Biochemist: How does a binder grip a surface where acidic side chains, which prefer to stay in water, lie among aromatic and aliphatic ones, which prefer burial? That is the problem at this site on large ribosomal subunit protein mL49 from Mucorineae.

The target sequence is: MSLSRLFTISAIQTSKRFYSTPTYFVSRTTNKGLPVYSEYKNGGTRLLTIVRRIKGDANALIKDINADFPEAVVSLNAKTQQVVIKGHHVNEIKEWLINKGF

The starting nanobody is: QLQLVESGGGLVQAGGSLRLSCTASGRPFYMGWFRQGPGKEREFVASIFWNSGTPYYADSVKGRFTISRDNAKNTLYLQMNSLKSEDTAVYYCAKINKLSSNYSQISDSYVSVWGKGTRVTVSS

Folding the sequences together gives this model.
Amino acid sequence: MSLSRLFTISAIQTSKRFYSTPTYFVSRTTNKGLPVYSEYKNGGTRLLTIVRRIKGDANALIKDINADFPEAVVSLNAKTQQVVIKGHHVNEIKEWLINKGF
Amino acid sequence: QLQLVESGGGLVQAGGSLRLSCTASGRPFYMGWFRQGPGKEREFVASIFWNSGTPYYADSVKGRFTISRDNAKNTLYLQMNSLKSEDTAVYYCAKINKLSSNYSQISDSYVSVWGKGTRVTVSS
């Protein structure tokens, strides 16, 4: 059994025996929702998908997204620690985050 | 390494039914079925988001085919009803890596892992 396959974010969330910090973590809101939102530009003709509440290495999150979605246009707003994905993909990104263990 | 193994293919009369299975060694968040008929390019059939179970279908199979999954068995299913001769193909289980606003057509270029395929023959 590979160590990399056992080292998941969900395992960290459910066990006090975990002694290392994950590379990144996406914290759910107080209502237990994933912090993924649409952002509209210029009257709604440009859509963005925003991932908030990222702790740790947000560039590692981008790398994981691009590994599964090579054609996705993904950037980091380093001032806000937010990951920005071109297009309207809120539900897809939420599903993806759940699959990763968030 | 993710591994996908299909089963359930065979010979069936037109109007009949068949259920395909795909056992996965892991759980990709987005999976589906593609098929390749004689002399044709490989085409999208159906897809499913693993967690929600939300399905999508190519127009040619909508209403006849049902995609589903079993979390306990790490298994993807394709229930094929009202089969037609045009459904004759090798069917492939696939891991799909695409964000899209249109899930009724997905190019096979977005597939990162293929199964080996299972043959379905629909006789008239």

Structural biologist: All structures and binding outcomes here are computed predictions, with no experimental measurement behind them. Numbering is sequential along each chain, not by an antibody scheme. Initially, binder F29 and L99 cover hydrophobic residues including target F69, while binder F49 lies against target E92 and E95.

Biochemist: What does Y103Q do in the binder's CDR3 loop?

Structural biologist: It is predicted to be very helpful and is carried forward. Glutamine still rests against target E92 but lacks tyrosine's hydrogen bond to it. Elsewhere, backbone hydrogen bonds to target E95 and N99 disappear, while binder F29 reaches target E95 and binder Y30 reaches target F69. The smaller side chain may let the loops settle differently.

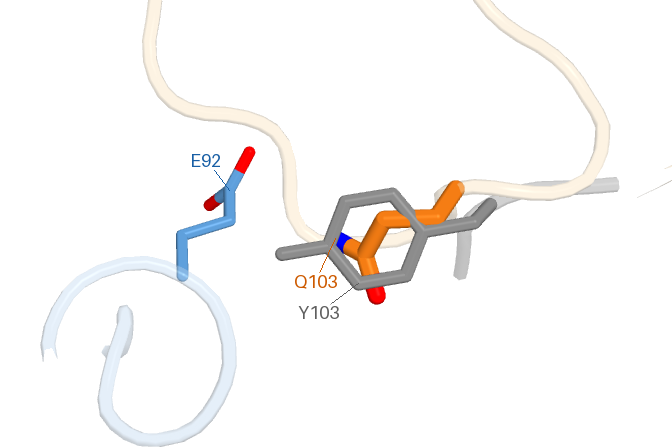
Y103Q beside target E92, with the old binder overlaid on the new pose, the old side chain gray, the new orange and the target blue. The close-ups each come from a single predicted structure, whose polar contacts are dashed; a bond that most other predictions lack is treated as absent in the text.

Biochemist: Building on that, what about Y30L+K98G, in CDR1 and CDR3?

Structural biologist: The variant is expected to be a much weaker binder. Binder Y30 had touched target F69, and binder K98 had formed a salt bridge with target E71. No reliable pose emerges, and neither substitution can be blamed alone.

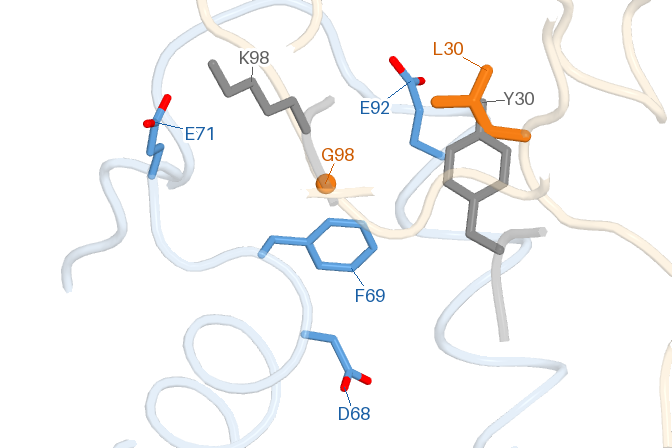
Y30L+K98G with target D68, F69, E71 and E92.

Biochemist: And K98P+L99P?

Structural biologist: That pair is predicted to be severely damaging. It removes the salt-bridging lysine and a leucine nestled against target F69, H89, E92 and I93. Consecutive prolines may also distort CDR3, but the pose is too uncertain to tell.

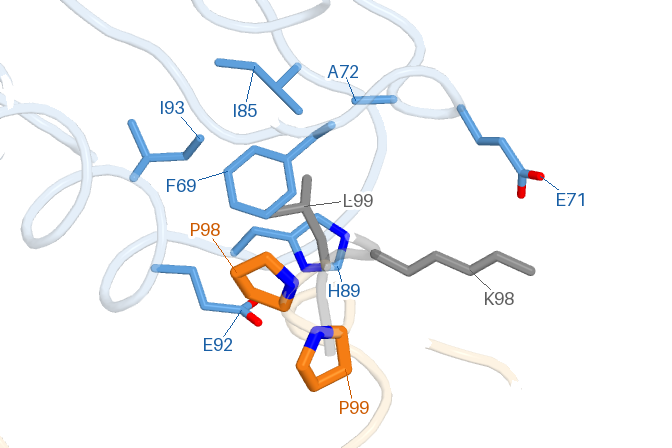
K98P+L99P overlaid on the earlier pose, near target F69, E71, H89 and I93.

Biochemist: How does F49Y fare, at the start of CDR2?

Structural biologist: It is predicted to be very harmful. Either ring lies against target E92 and E95, but binder T54 loses its hydrogen bond to target E95, and binder Y30 leaves target F69. Accommodating the hydroxyl may shift the neighbouring contacts.

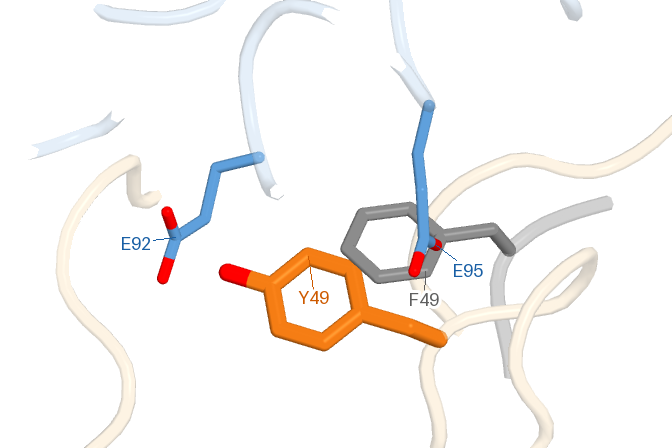
F49Y with target E92 and E95.

Biochemist: What about K98N+L99S?

Structural biologist: A far weaker binder is expected, with no dependable pose. Asparagine has no charge to pair with target E71, and serine offers little to cover target F69 and I93. Either loss could matter.

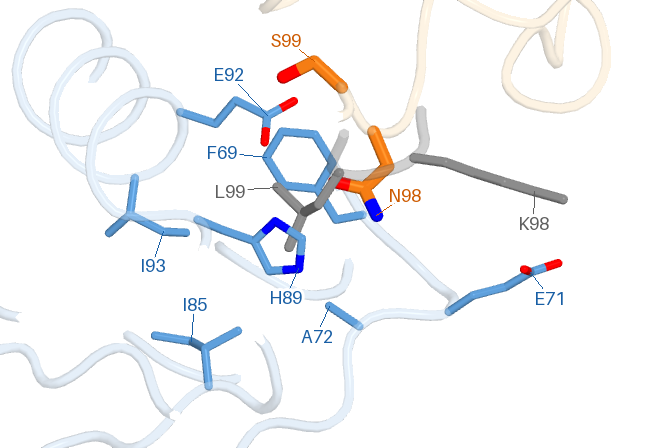
K98N+L99S overlaid on the earlier pose, near target F69, E71, H89 and I93.

Biochemist: And L99F?

Structural biologist: It is predicted to be highly damaging. Phenylalanine keeps leucine's contacts with target F69 and E92 but loses H89 and I93, and binder Y30 and T54 lose contacts too. Both side chains are hydrophobic, so shape probably matters here.

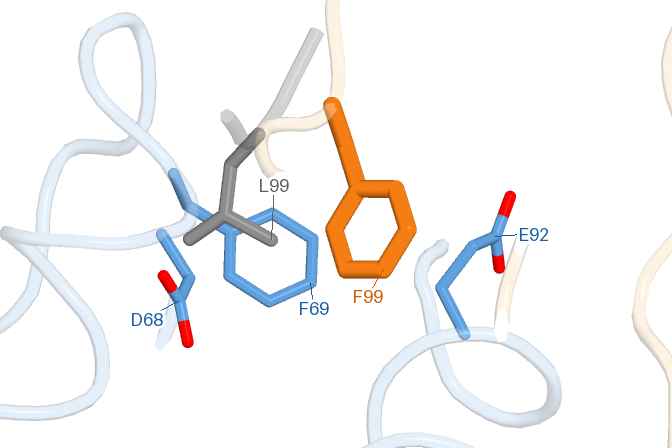
L99F with target D68, F69 and E92, the old binder overlaid on the new pose.

Biochemist: What happens with N51T, in CDR2?

Structural biologist: This substitution is predicted to be advantageous and joins Y103Q in the best design so far. Asparagine simply leaned on target N99, whereas threonine hydrogen-bonds to it and also touches target I98. A hydroxyl and a methyl group plausibly suit these polar and nonpolar neighbours.

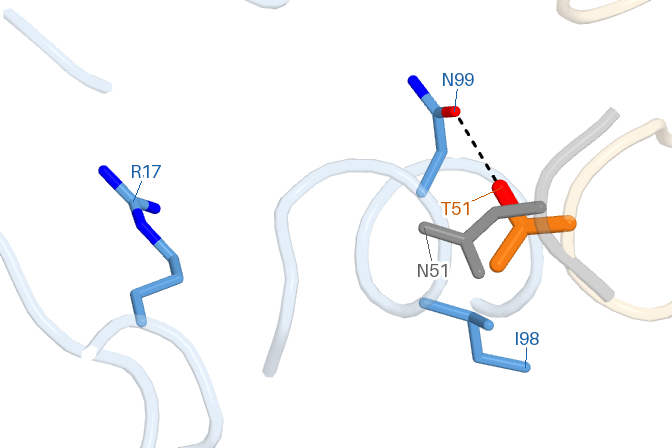
N51T with target R17, I98 and N99.

Biochemist: From there, what does T51V+L99F do?

Structural biologist: The combination is predicted to be very harmful. Valine preserves the packing against target I98 and N99 but has no hydroxyl for the hydrogen bond. Phenylalanine retains leucine's partners this time, yet binder Y30 loses target F69 and its recently acquired hydrogen bond to target E92. Valine's own cost is not isolated.

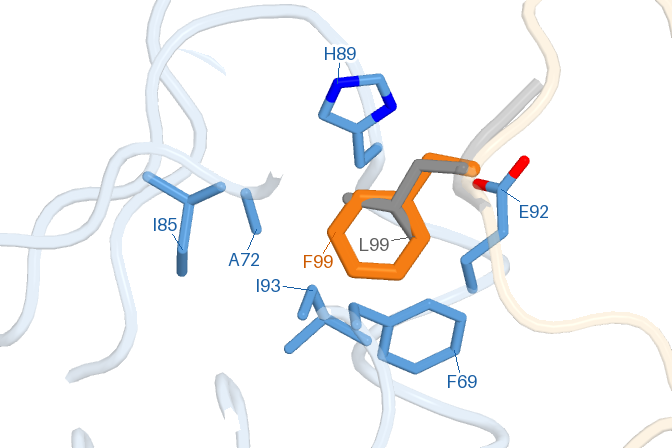
L99F with target F69, H89, E92 and I93, the old binder overlaid on the new pose.

Biochemist: And F49R+T51Y?

Structural biologist: That design is expected to bind far more weakly, and it cannot be placed with confidence. Arginine might seem suited to target E92 and E95, but it replaces the ring lying against them, while tyrosine may crowd target I98 and N99. The trial cannot separate these effects.

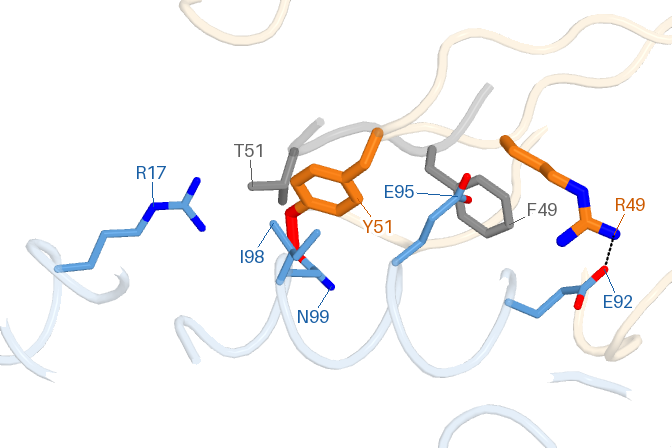
F49R+T51Y with target E92, E95, I98 and N99.

Biochemist: What about F29K, in CDR1?

Structural biologist: It is predicted to be severely damaging. Phenylalanine had contacted target F69, E95, W96 and N99. Lysine keeps only N99 of these and adds a salt bridge to target D68, while binder Y30 loses its contacts. An ion pair apparently cannot replace that aromatic packing.

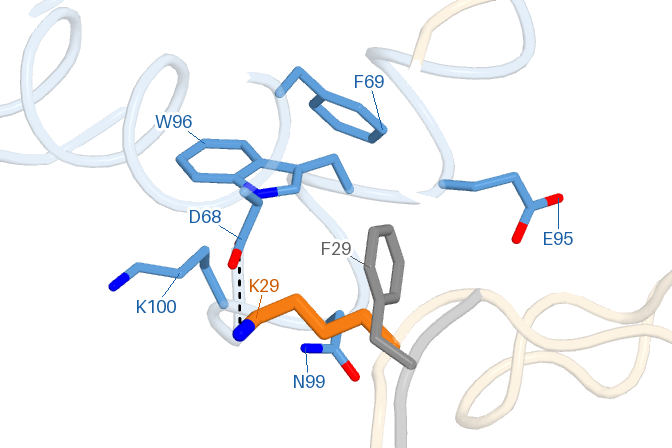
F29K with target D68, F69, E95, W96 and N99.

Biochemist: How does S100N fare, in CDR3?

Structural biologist: A much weaker binder is expected. Serine made backbone hydrogen bonds with target H89 and E92, which asparagine only grazes. Binder R27 and P28 gain hydrogen bonds to target N99, but binder Y30 disengages. The larger side chain may keep the loop from sitting close.

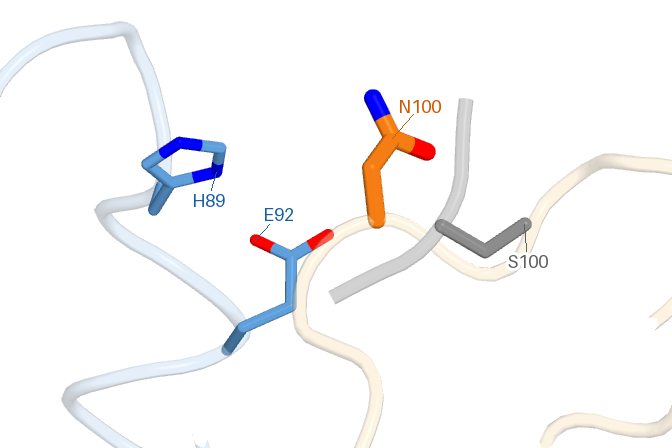
S100N with target H89 and E92, the old binder overlaid on the new pose.

Biochemist: And P28L+S112D, in CDR1 and late CDR3?

Structural biologist: Together they are predicted to be helpful, and both are kept. Neither original residue had a stable target contact; leucine now brushes target N99, and aspartate still has none. Binder R27 gains a salt bridge to target D68, perhaps through a loop adjustment, but neither substitution can take the credit alone.

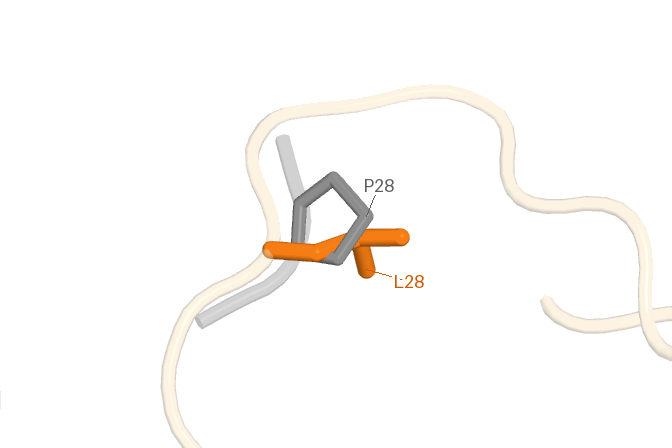
P28L, with no target residue near enough to draw.

Biochemist: With those in place, what does N97I+Q103N do?

Structural biologist: It is predicted to be strongly harmful. Isoleucine touches target P70 as asparagine did, and binder position 103 trades packing on target E92 for a hydrogen bond. Meanwhile, binder Y30 loses target E92, and binder S100 loses its backbone bond to target H89. Those indirect losses may explain the pair's result.

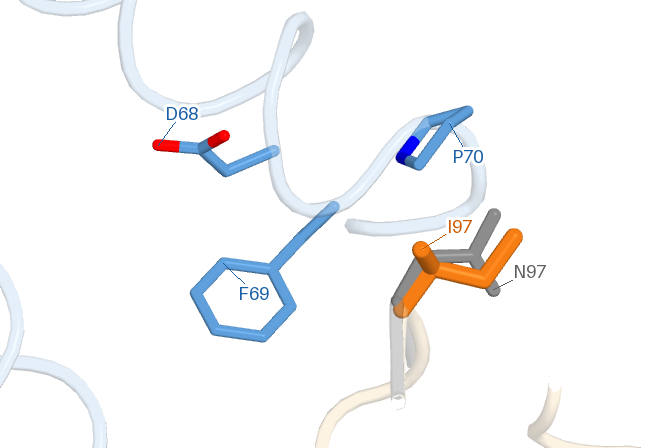
N97I with target D68, F69 and P70.

Biochemist: What about Y30N?

Structural biologist: This variant is expected to be a far weaker binder. Tyrosine spans target F69 and E92 and hydrogen-bonds to the latter. Asparagine makes no lasting contact, probably because it is too short, and a new hydrogen bond from binder Q103 to target E92 does not appear to compensate.

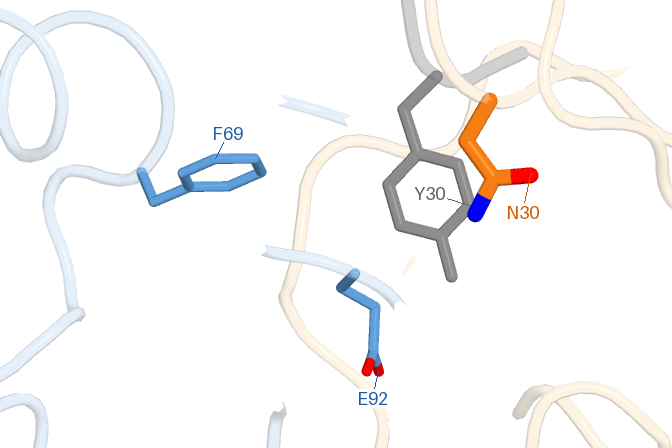
Y30N with target F69 and E92.

Biochemist: And K98S?

Structural biologist: It is predicted to be very damaging. The packing and salt bridge with target E71 vanish, serine merely skims target F69, and binder Y30 loses its hold. This trial isolates the lysine, suggesting that its length and charge help anchor CDR3.

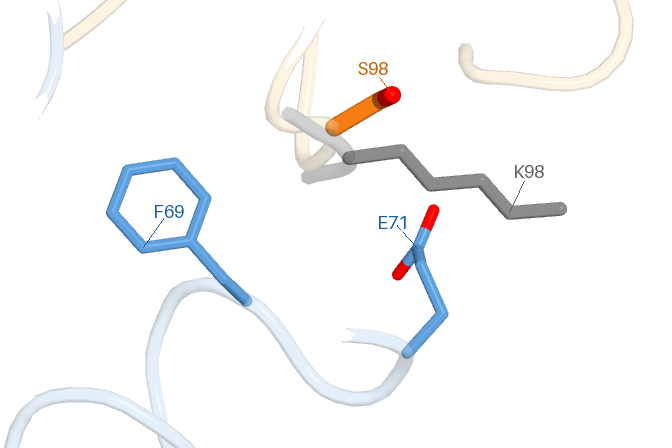
K98S with target F69 and E71.

Biochemist: What does Q103Y do in this background?

Structural biologist: Restoring tyrosine is predicted to be harmful, though less dramatically. Its hydrogen bond to target E92 returns, and binder T51 gains one to the backbone of target E95, but binder Y30 loses target F69 and E92. The two tyrosines may compete for the same glutamate.

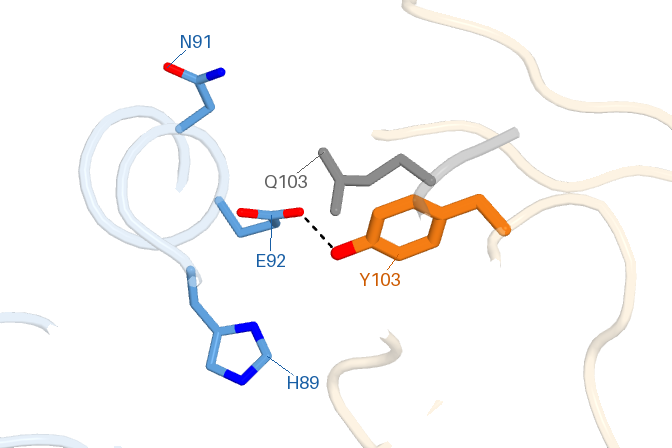
Q103Y with target H89, N91 and E92.

Biochemist: How about its neighbour, N102D?

Structural biologist: That is predicted to be harmless but brings no clear gain, so asparagine stays. Neither side chain engages the target consistently, which may be why the added charge is tolerated.

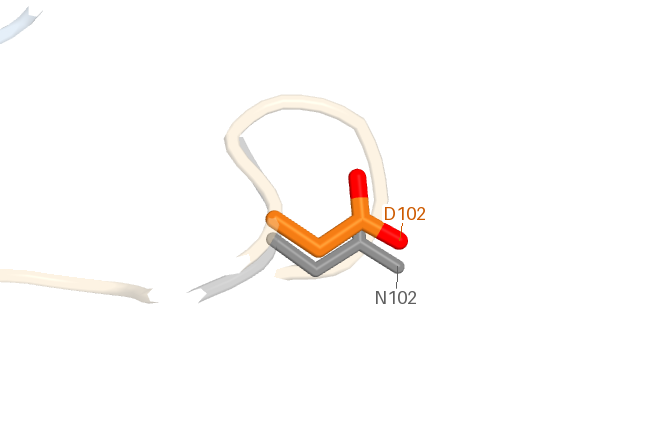
N102D, with no target residue near enough to draw.

Biochemist: And F49D?

Structural biologist: A much weaker binder is expected, with no trustworthy pose. Aspartate removes the ring that lay against target E92 and E95, and its negative charge probably repels both.

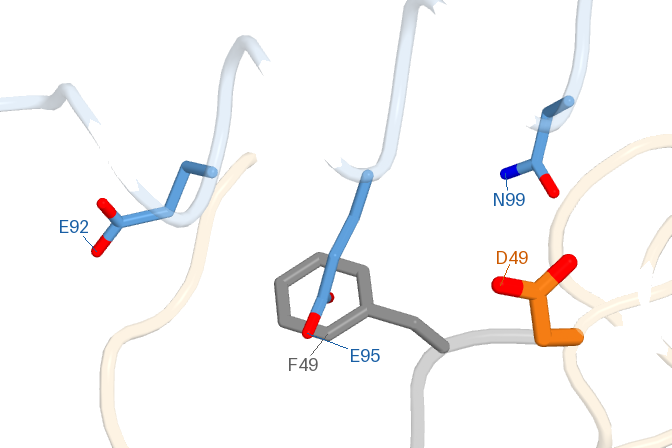
F49D with target E92, E95 and N99.

Biochemist: Which design is best overall?

Structural biologist: The one carrying P28L+N51T+Y103Q+S112D. It is expected to be a far stronger binder than the starting nanobody, and its interface is modelled with confidence.

Its sequence is: QLQLVESGGGLVQAGGSLRLSCTASGRLFYMGWFRQGPGKEREFVASIFWTSGTPYYADSVKGRFTISRDNAKNTLYLQMNSLKSEDTAVYYCAKINKLSSNQSQISDSYVDVWGKGTRVTVSS

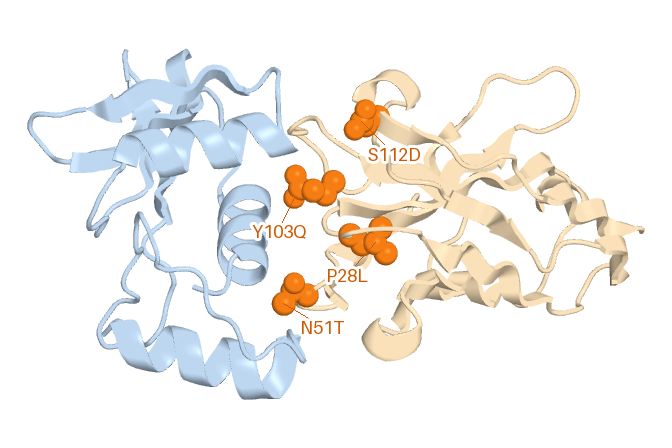
The whole final complex, with the target pale blue, the binder pale orange and side chains that differ from the start as orange spheres.

Biochemist: So what does this target want from a binder?

Structural biologist: The predictions favor hydrophobic cover around target F69, supplied by the binder's phenylalanine at 29, leucine at 99 and tyrosine at 30, which also hydrogen-bonds to target E92. Many of the variants predicted to be weaker lose that tyrosine's contacts, even when the substitution lies elsewhere. At binder position 49, phenylalanine is preferred over tyrosine or aspartate against target E92 and E95.

Around this core, they favor well-placed polar groups: binder K98 for target E71, binder T51 for target I98 and N99, and a small serine at binder position 100 for backbone bonding to target H89 and E92. Glutamine is preferred over tyrosine at binder position 103. Binder R27 pairs with target D68, and binder S52 and T54 hydrogen-bond to target E95, though no trial substitutes those residues.

The predictions argue against enlarging binder positions 99 and 100, putting an acid opposite the target's glutamates, or giving up aromatic packing to gain a salt bridge or hydrogen bond.